# Nanobody variants against a C-lysozyme inhibitor

The target is the C-lysozyme inhibitor from Alcaligenaceae.

Target sequence: MNKAFQISILALSTLLTAPATAAEIDGKNITEAAGADNALAAEFQRIMKPITPDAPWVESFGVTTTPEIEAVGGKVYDVYRGCKPNDCPTEVYVLLYDRENNKFVSGAFIRSQFKDLTLTESAITWLGDTNTVRAGAIGKHLY

Starting nanobody, numbered sequentially along the chain: EVQLVESGGGVVQPGGSLRLSCVASRIDITIFRMAWYRQTPGNQRDWLATINILDRIYYADSVKGRFTVSRDNAKNTVYLQMNSLRPEDTALYYCRDGFEAYWGQGTLVTVSS

This is the structural model for those sequences.
């Protein structure tokens, strides 16, 4: 089908003009996105508020990567994942971001314990408005 | 410092197969989520597959059925078996622990006649 090096660029093929906010966070991890978008930064602080007292590292987003995309229940979300610096396997957050409404809709924080490299316990705190469909999508990213 | 070193790339014909390796140091992959990405010139890295700490494996639709991820914890190594390769699979391939901010050199796969 393709000729050599027709590796496609498949930037999204929609022709509509992207909102300026969407363009400013494309391809950015959450630390970079929060620096570019004050509404996103404020929303992060809001949804993580139950976590911050016992895991203050979340205020600086932890170690993060480029967001993934999840289609859930007919909506598309950016999936932001971050973990505890220098102890990444033990504390992780996963958040679903709705760009259209500038809102972190759902999320989870997981704390895990390991003994001799064996997972022995996990505790999950669900965040925001998390129904079972979004919880299933979030769960894919927890471990 | 954590290092992830990819290898196994090369030139193959369409329909061929390659097995990529990712050797990790300074972390034990047994308790780390590991992922494969690829990148073509001028584009962002595309996620391909993830193996989590519970050995659940997730694939992007573009490679599902053709690519297989596995790990060998004793060798601290993650593998990507690529079958039925197509010209559009030509790319630089990277592995990651999902948490590190940097990318290594990657390993080049070229699929052409």
């Amino acid at each position: 089908m393709n000729k050599a090096f027709q590796i496609s660029i498949l930037a999204l093929s929609t022709l509509l003009t992207a909102p300026a906010t969407a363009a400013e966070i494309d391809g950015k991890n959450i630390t970079e996105a929060a620096g570019a978008d004050n509404a996103l930064a404020a929303e992060f602080q809001r949804i993580m508020k139950p976590i911050t007292p016992d895991a203050p590292w979340v205020e600086s987003f932890g170690v993060t990567t480029t967001p993934e995309i999840e289609a859930v229940g007919g909506k598309v979300y950016d999936v932001y994942r971050g973990c505890k610096p220098n102890d990444c396997p033990t504390e992780v957050y996963v958040l679903l971001y709705d760009r259209e409404n500038n809102k972190f809709v759902s999320g989870a924080f997981i704390r895990s314990q390991f003994k001799d490299l064996t997972l022995t316990e996990s505790a999950i705190t669900w965040l925001g408005d998390t129904n079972t469909v979004r919880a299933g999508a979030i769960g894919k990213h927890l471990y | 410092e954590v290092q992830l070193v990819e290898s196994g790339g090369g030139v193959v014909q369409p329909g061929g197969s390659l097995r990529l390796s990712c050797v990790a140091s300074r972390i034990d992959i047994t308790i780390f989520r590991m992922a494969w990405y690829r990148q073509t010139p001028g584009n962002q890295r595309d996620w391909l597959a993830t193996i989590n700490i519970l050995d659940r494996i997730y694939y992007a639709d573009s490679v599902k059925g053709r690519f297989t991820v596995s790990r060998d914890n004793a060798k601290n190594t993650v593998y990507l078996q690529m079958n039925s390769l197509r010209p559009e699979d030509t790319a630089l391939y990277y592995c990651r622990d999902g948490f590190e901010a940097y990318w290594g050199q990657g390993t080049l796969v070229t699929v052409s006649s």

All structures and binding outcomes here are computed predictions, with no affinity measurements behind them.

## p.Ile31Leu

Q: Where is the p.Ile31Leu variant predicted to land relative to the reference, here the starting design?

A: Far below it, so the reference stays. The binder's Ile31, in CDR1, rests against the target's Pro89, Phe114 and Leu117. Leucine is similarly hydrophobic but branches differently, and the variant cannot be placed reliably on the target. The contacts do not explain so large an effect.

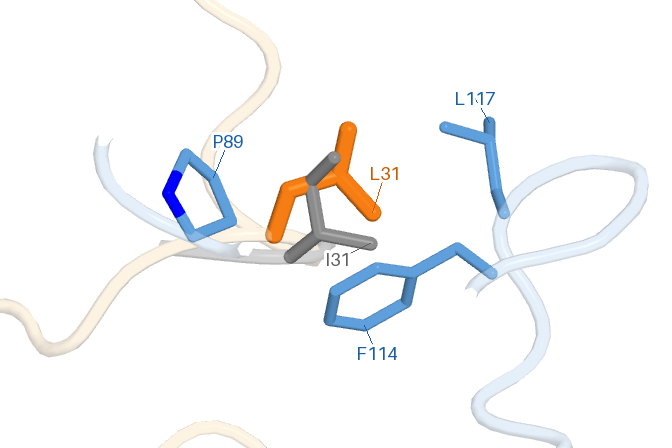
p.Ile31Leu overlaid on the earlier pose, with the old side chain gray, the new one orange and the target's Pro89, Phe114 and Leu117 blue. Dashes in these pictures mark polar contacts in a single prediction; the text goes by what most predictions agree on, which may be fewer bonds.

## p.Arg96Lys/p.Gly98Asp/p.Glu100Arg

Q: What is the expected binding outcome of p.Arg96Lys/p.Gly98Asp/p.Glu100Arg?

A: Probably diminished binding, and the reference is kept. All three original CDR3 residues only graze the target. Asp98 now forms a salt bridge with target Arg81, Lys96 still brushes target Thr65, and Arg100 brushes target Val63 but no longer Thr65. The new charge pair does not ensure a net gain, and no single mutation can be blamed.

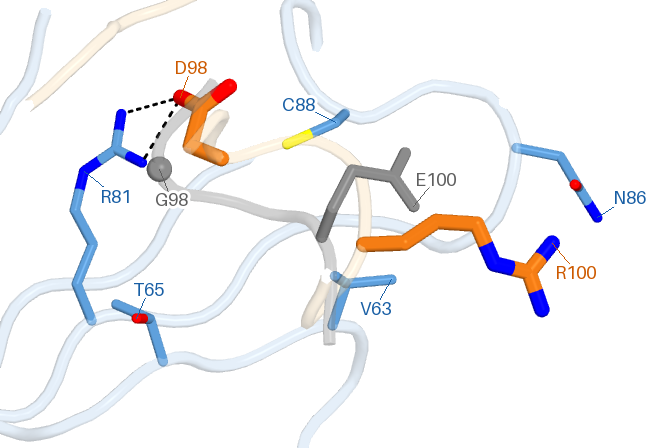
p.Gly98Asp/p.Glu100Arg with the target's Val63, Thr65 and Arg81.

## p.Arg33Leu

Q: Good or bad for predicted binding: p.Arg33Leu?

A: Very bad, and it is dropped. Arg33 in CDR1 lies against the target's Arg81, His141 and Tyr143 and hydrogen-bonds to the backbone of its Lys140. Leucine removes the positive charge beside target Arg81, yet no dependable complex emerges. Arginine's reach and hydrogen bonding probably outweigh that repulsion.

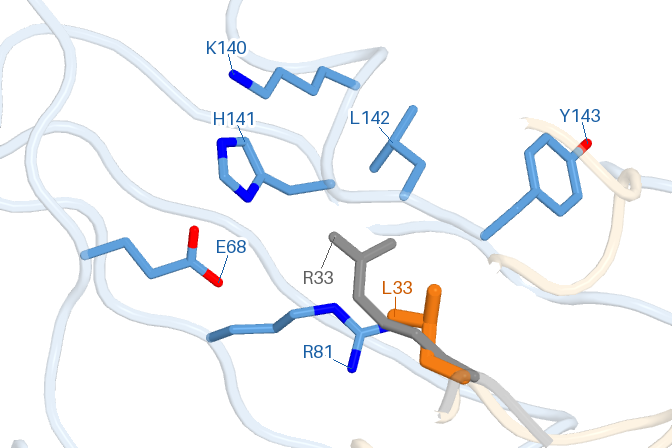
p.Arg33Leu overlaid on the earlier pose, near the target's Arg81, Lys140, His141 and Tyr143.

## p.Tyr58Leu

Q: True or false: p.Tyr58Leu is predicted to cost the binder some of its binding.

A: True, much is lost, so Tyr58 stays. This CDR2 ring lies against target Lys140. Leucine touches both Lys140 and His141 of the target, but the binder shifts, and its Arg33 trades the hydrogen bond to the Lys140 backbone for a salt bridge with target Glu68. A flat ring may hold the original arrangement better than a branched chain.

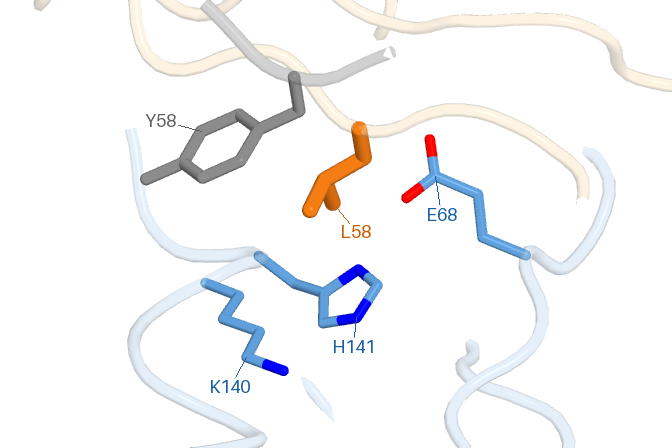
p.Tyr58Leu with the target's Glu68, Lys140 and His141.

## p.Leu54Val/p.Gly98Ala/p.Phe99Met

Q: How would you characterise the modelled impact of p.Leu54Val/p.Gly98Ala/p.Phe99Met on the bound state?

A: It is strongly destabilised, and the reference stands. Valine shortens the CDR2 side chain that meets target Tyr143, alanine restricts a flexible CDR3 position, and methionine removes the ring lying against the target's Arg81, Cys83 and Cys88. Any of these could contribute, as the variant's placement is too uncertain to interpret.

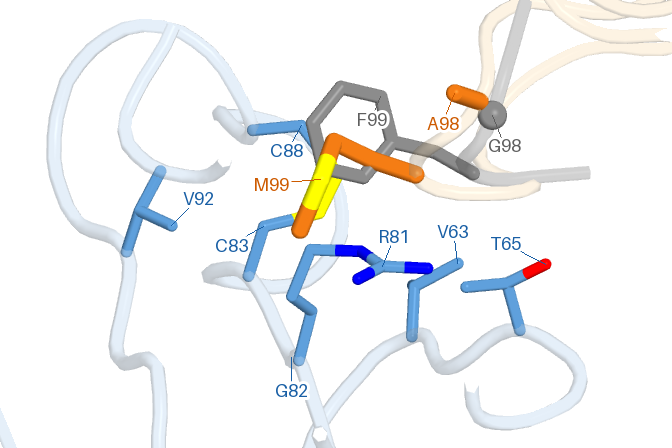
p.Gly98Ala/p.Phe99Met with the target's Thr65, Arg81, Cys83 and Cys88.

## p.Asp28Asn/p.Ile31Thr/p.Tyr58Arg

Q: Where is p.Asp28Asn/p.Ile31Thr/p.Tyr58Arg predicted to land relative to the reference?

A: Far below it, with no trustworthy bound arrangement, and it is set aside. Asn28 removes a charge beside target Leu117. Thr31 brings a hydroxyl to the target's nonpolar Pro89, Phe114 and Leu117, while Arg58 puts a positive charge where tyrosine meets target Lys140. The last two look unfavourable, but their effects cannot be separated.

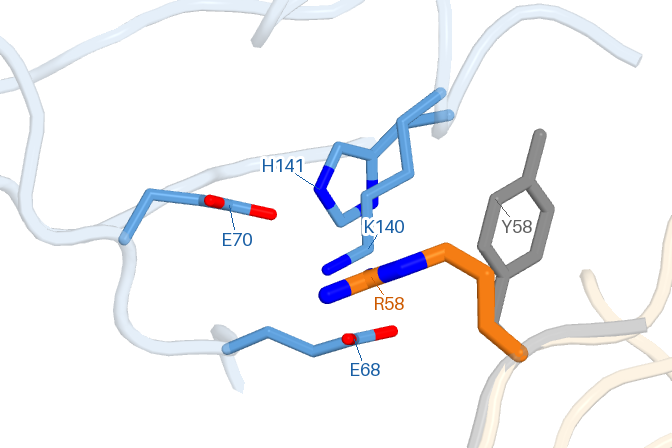
p.Tyr58Arg overlaid on the earlier pose, near the target's Glu68, Lys140 and His141.

## p.Phe99Leu

Q: What is the expected binding outcome of p.Phe99Leu?

A: Probably greatly diminished binding, so Phe99 remains. Its ring sits against the target's Arg81, Cys83 and Cys88, whereas the leucine variant finds no convincing fit. Hydrophobicity alone seems insufficient at this CDR3 position, which may need a broad, flat side chain.

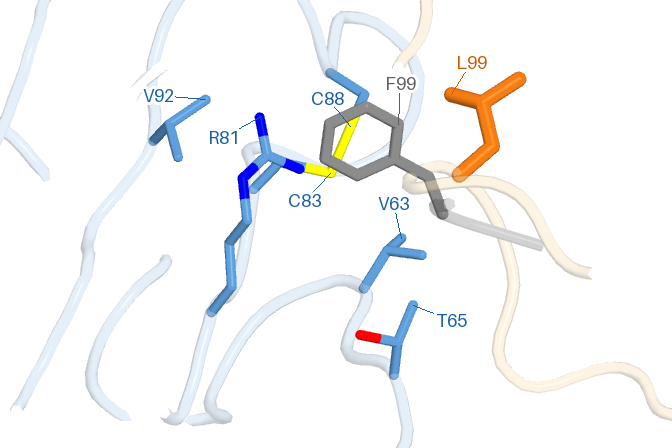
p.Phe99Leu with the target's Arg81, Cys83 and Cys88.

## p.Asn52Phe/p.Leu54Thr/p.Phe99Trp

Q: Good or bad for predicted binding: p.Asn52Phe/p.Leu54Thr/p.Phe99Trp?

A: Very bad, and the reference is unchanged. The binder's Asn52 and Leu54 both contact target Tyr143. One becomes bulky and the other small and polar, while the ring at binder position 99 grows. With no credible complex to inspect, this combination says little about any one mutation.

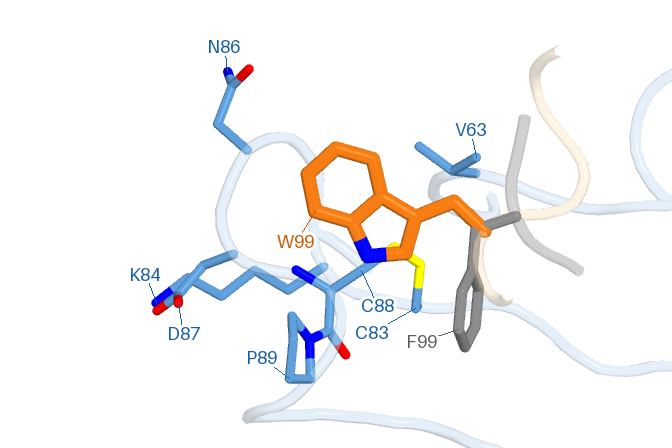
p.Phe99Trp overlaid on the earlier pose, near the target's Cys83, Cys88 and Pro89.

## p.Ile53Arg

Q: True or false: p.Ile53Arg is predicted to cost the binder some of its binding.

A: True, the loss is large, and Ile53 is retained. This CDR2 residue nestles against the target's Phe114 and Tyr143, and its backbone hydrogen-bonds to that of Tyr143. Arginine could in principle keep that bond, yet the variant has no well-defined position on the target. A long, charged side chain probably fits poorly here.

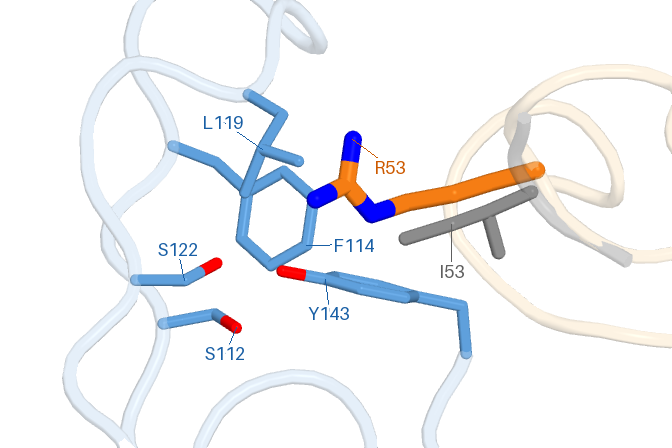
p.Ile53Arg overlaid on the earlier pose, near the target's Phe114, Leu119 and Tyr143.

## p.Arg33Leu/p.Gly98Glu/p.Glu100Thr

Q: How would you characterise the modelled impact of p.Arg33Leu/p.Gly98Glu/p.Glu100Thr on the bound state?

A: It is strongly destabilised, and nothing carries forward. Glu98 offers a negative charge near target Arg81, and Thr100 removes one near target Val63 and Thr65, but no reliable complex results. p.Arg33Leu is already very damaging alone, and the CDR3 mutations do not rescue it.

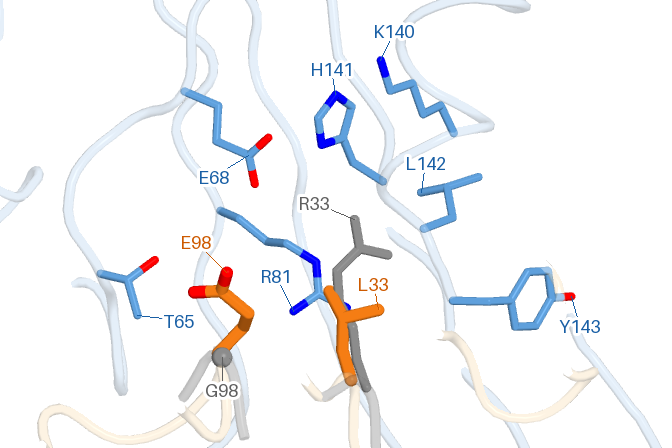
p.Arg33Leu/p.Gly98Glu overlaid on the earlier pose, near the target's Thr65, Arg81, Lys140 and Tyr143.

## p.Phe32Val/p.Tyr58Trp/p.Phe99Val

Q: Where is p.Phe32Val/p.Tyr58Trp/p.Phe99Val predicted to land relative to the reference?

A: Below it, so the reference holds. Val32 loses phenylalanine's contact with target Pro89, and Val99 keeps only target Cys88. Trp58 touches the target's Lys140 and His141 and hydrogen-bonds to its Glu68.

Elsewhere, the binder's Arg33 and Thr50 also engage Glu68, and Asn52 replaces Arg33 in bonding to the target's Lys140 backbone. Meanwhile, binder Asp28 leaves target Leu117 and binder Ile31 leaves target Pro89. The polar gains apparently do not repay the lost packing.

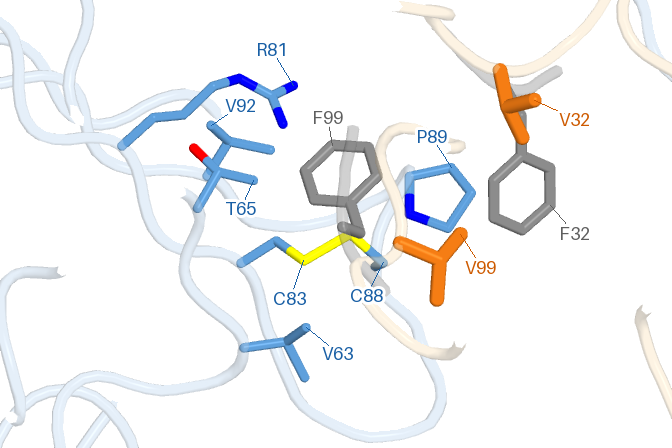
p.Phe32Val/p.Phe99Val with the target's Arg81, Cys83, Cys88 and Pro89.

## p.Asp28Pro/p.Phe99Trp/p.Ala101Arg

Q: What is the expected binding outcome of p.Asp28Pro/p.Phe99Trp/p.Ala101Arg?

A: Probably improved binding, and this variant becomes the reference. Trp99 keeps phenylalanine's contacts with the target's Arg81, Cys83 and Cys88 and extends to Thr65, Gly82 and Val92. Arg101 reaches target Val63, where alanine has no lasting contact. Pro28 stays against target Leu117, whose backbone gains a hydrogen bond from binder Thr30. The larger ring plausibly fills its site better, though this variant cannot apportion the credit.

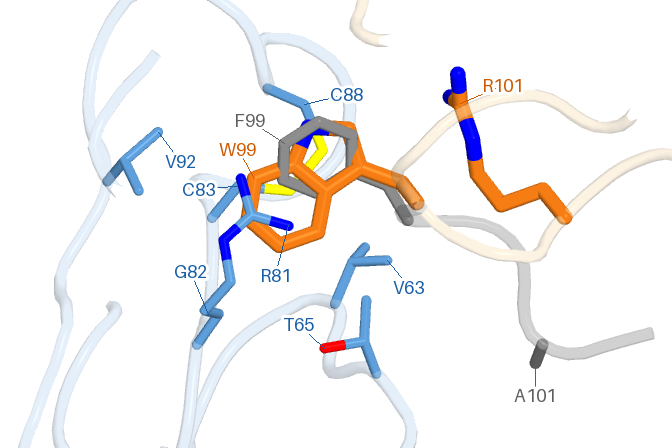
p.Phe99Trp/p.Ala101Arg with the target's Val63, Thr65, Arg81, Gly82, Cys83, Cys88 and Val92.

## p.Ile31Val/p.Arg33Thr/p.Tyr58His

Q: Good or bad for predicted binding: p.Ile31Val/p.Arg33Thr/p.Tyr58His?

A: Very bad, so the new reference stays. All three side chains shrink, and the variant's placement becomes uncertain. Val31 offers less to the target's Pro89, Phe114 and Leu117, and His58 offers a more polar ring to its Lys140. Threonine is probably too short to copy Arg33, which in this reference hydrogen-bonds to the backbone of target His141.

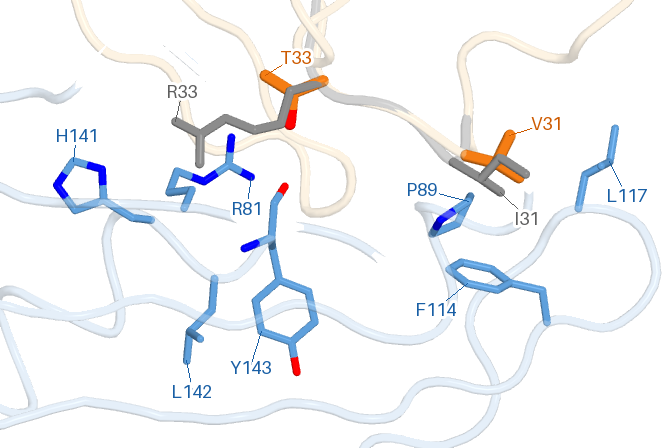
p.Ile31Val/p.Arg33Thr overlaid on the earlier pose, near the target's Arg81, Pro89, Phe114, Leu117 and His141.

## p.Arg33Trp/p.Asn52Trp/p.Leu54Gln

Q: True or false: p.Arg33Trp/p.Asn52Trp/p.Leu54Gln is predicted to cost the binder some of its binding.

A: True, a great deal is lost, and the variant is discarded. All three original residues contact target Tyr143, and no dependable complex forms once they are replaced. Two tryptophans may crowd that spot, and glutamine makes it more polar, but the individual effects are unknown.

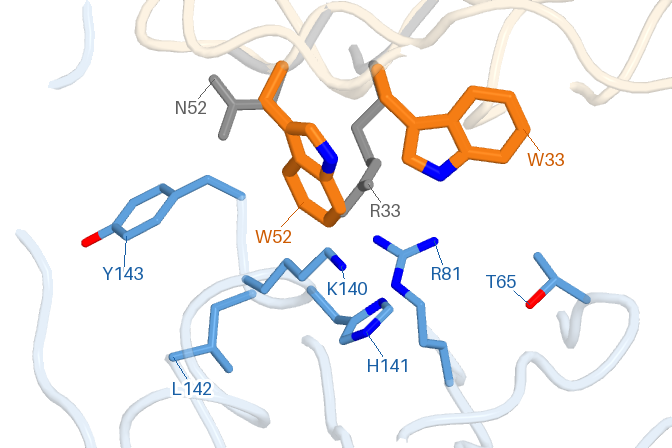
p.Arg33Trp/p.Asn52Trp overlaid on the earlier pose, near the target's Arg81, His141 and Tyr143.

## p.Ile31Leu/p.Phe32Tyr/p.Tyr58Phe

Q: How would you characterise the modelled impact of p.Ile31Leu/p.Phe32Tyr/p.Tyr58Phe on the bound state?

A: It is stabilised, and all three mutations enter the reference. Each keeps its target partners: Leu31 has Pro89, Phe114 and Leu117, Tyr32 has Pro89, and Phe58 has Lys140. Binder Thr30 now leans on target Leu117 instead of hydrogen-bonding to its backbone. Such similar contacts do not explain the gain. p.Ile31Leu is very harmful alone in the starting design, so its effect seems to depend on the surrounding sequence.

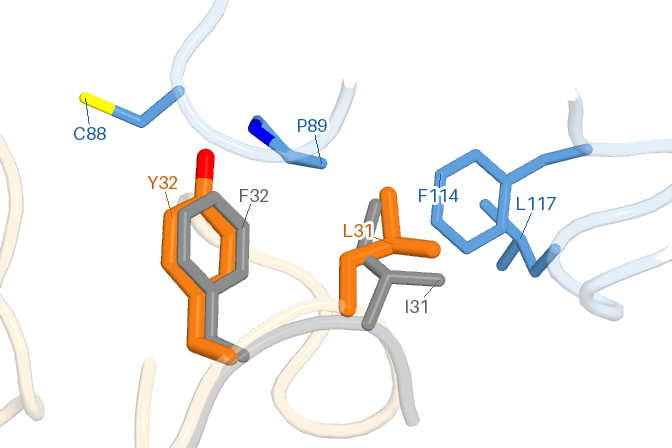
p.Ile31Leu/p.Phe32Tyr with the target's Pro89, Phe114 and Leu117.

## p.Thr30Ala

Q: Where is p.Thr30Ala predicted to land relative to the reference?

A: Above it, and Ala30 is carried forward. Thr30 in CDR1 presses against target Leu117, whereas alanine only skims it. Removing a hydroxyl that no longer hydrogen-bonds to that residue may ease the fit beside its nonpolar side chain, although the contacts alone do not establish why less contact helps.

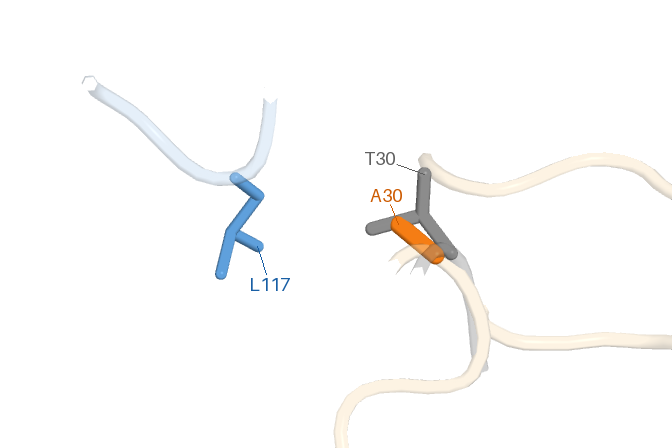
p.Thr30Ala with the target's Leu117.

## p.Trp99Phe

Q: What is the expected binding outcome of p.Trp99Phe?

A: Probably greatly diminished binding, so Trp99 stays. Phenylalanine still meets the target's Arg81, Cys83, Cys88 and Val92 but loses Thr65 and Gly82. A new backbone hydrogen bond from binder Gly98 to target Arg81 does not compensate. This reversal isolates position 99 and suggests that tryptophan's wider coverage matters.

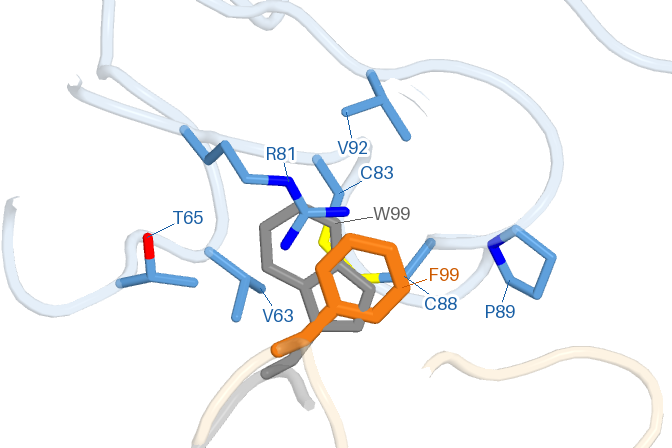
p.Trp99Phe with the target's Thr65, Arg81, Cys83, Cys88 and Val92.

## p.Asn52Tyr

Q: Good or bad for predicted binding: p.Asn52Tyr?

A: Very bad, and Asn52 is kept. Tyrosine still touches target Tyr143, but the binder's Ile53 loses both its backbone hydrogen bond to Tyr143 and its contact with target Phe114. Binder Phe58 also leaves target Lys140. The ring probably pushes CDR2 out of place, consistent with the poor variants carrying phenylalanine or tryptophan here.

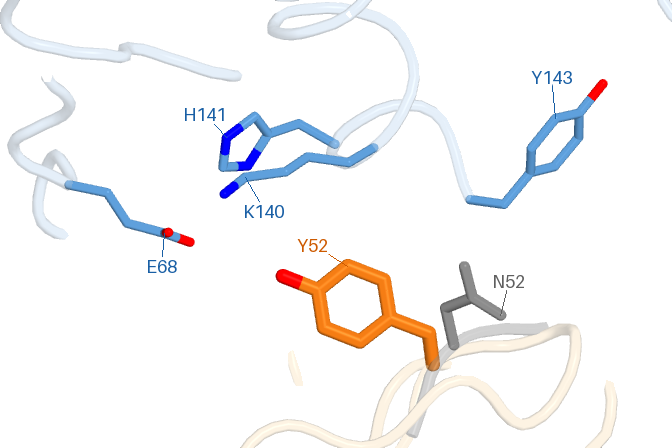
p.Asn52Tyr with the target's Lys140, His141 and Tyr143.

## The final design

The best design carries p.Asp28Pro/p.Thr30Ala/p.Ile31Leu/p.Phe32Tyr/p.Tyr58Phe/p.Phe99Trp/p.Ala101Arg. It is predicted to bind far better than the starting nanobody, with a confidently modelled interface.

Final sequence: EVQLVESGGGVVQPGGSLRLSCVASRIPIALYRMAWYRQTPGNQRDWLATINILDRIFYADSVKGRFTVSRDNAKNTVYLQMNSLRPEDTALYYCRDGWERYWGQGTLVTVSS

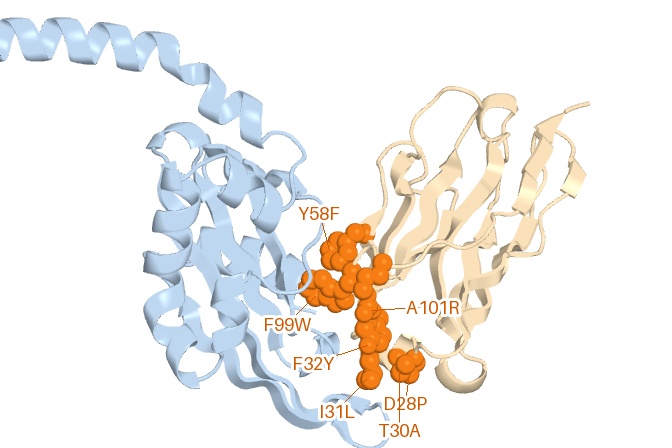
The whole final complex, with the target pale blue, the binder pale orange and side chains that differ from the start as orange spheres.

## What this target wants from a binder

In CDR3, the predictions favour a large aromatic side chain at position 99, with tryptophan covering the target's Thr65, Arg81, Gly82, Cys83, Cys88 and Val92. Beside it, binder Glu100 hydrogen-bonds to target Thr66 and binder Arg101 contacts target Val63, though neither is tested alone.

In CDR1, they favour largely nonpolar contact with the target's Pro89, Phe114 and Leu117, supplied by Pro28, Leu31 and Tyr32, with a small alanine at position 30. The choice between leucine and isoleucine at 31 appears to depend on context.

At the end of the target chain, from Lys140 to Tyr143, they favour the binder's Arg33 for its reach and hydrogen bond, a compact Asn52, and a hydrophobic Ile53 whose backbone pairs with Tyr143. Leu54 adds contact with Tyr143, and a phenyl ring at binder position 58 suits target Lys140.

The predictions argue against replacing binder Arg33 despite its like-charged neighbour, and against aromatic bulk at 52, arginine at 53, leucine at 58 or a smaller side chain at 99. Variants that gain salt bridges to the target's Arg81 or Glu68 all fall below their reference, so a new charge pair is not enough to expect tighter binding.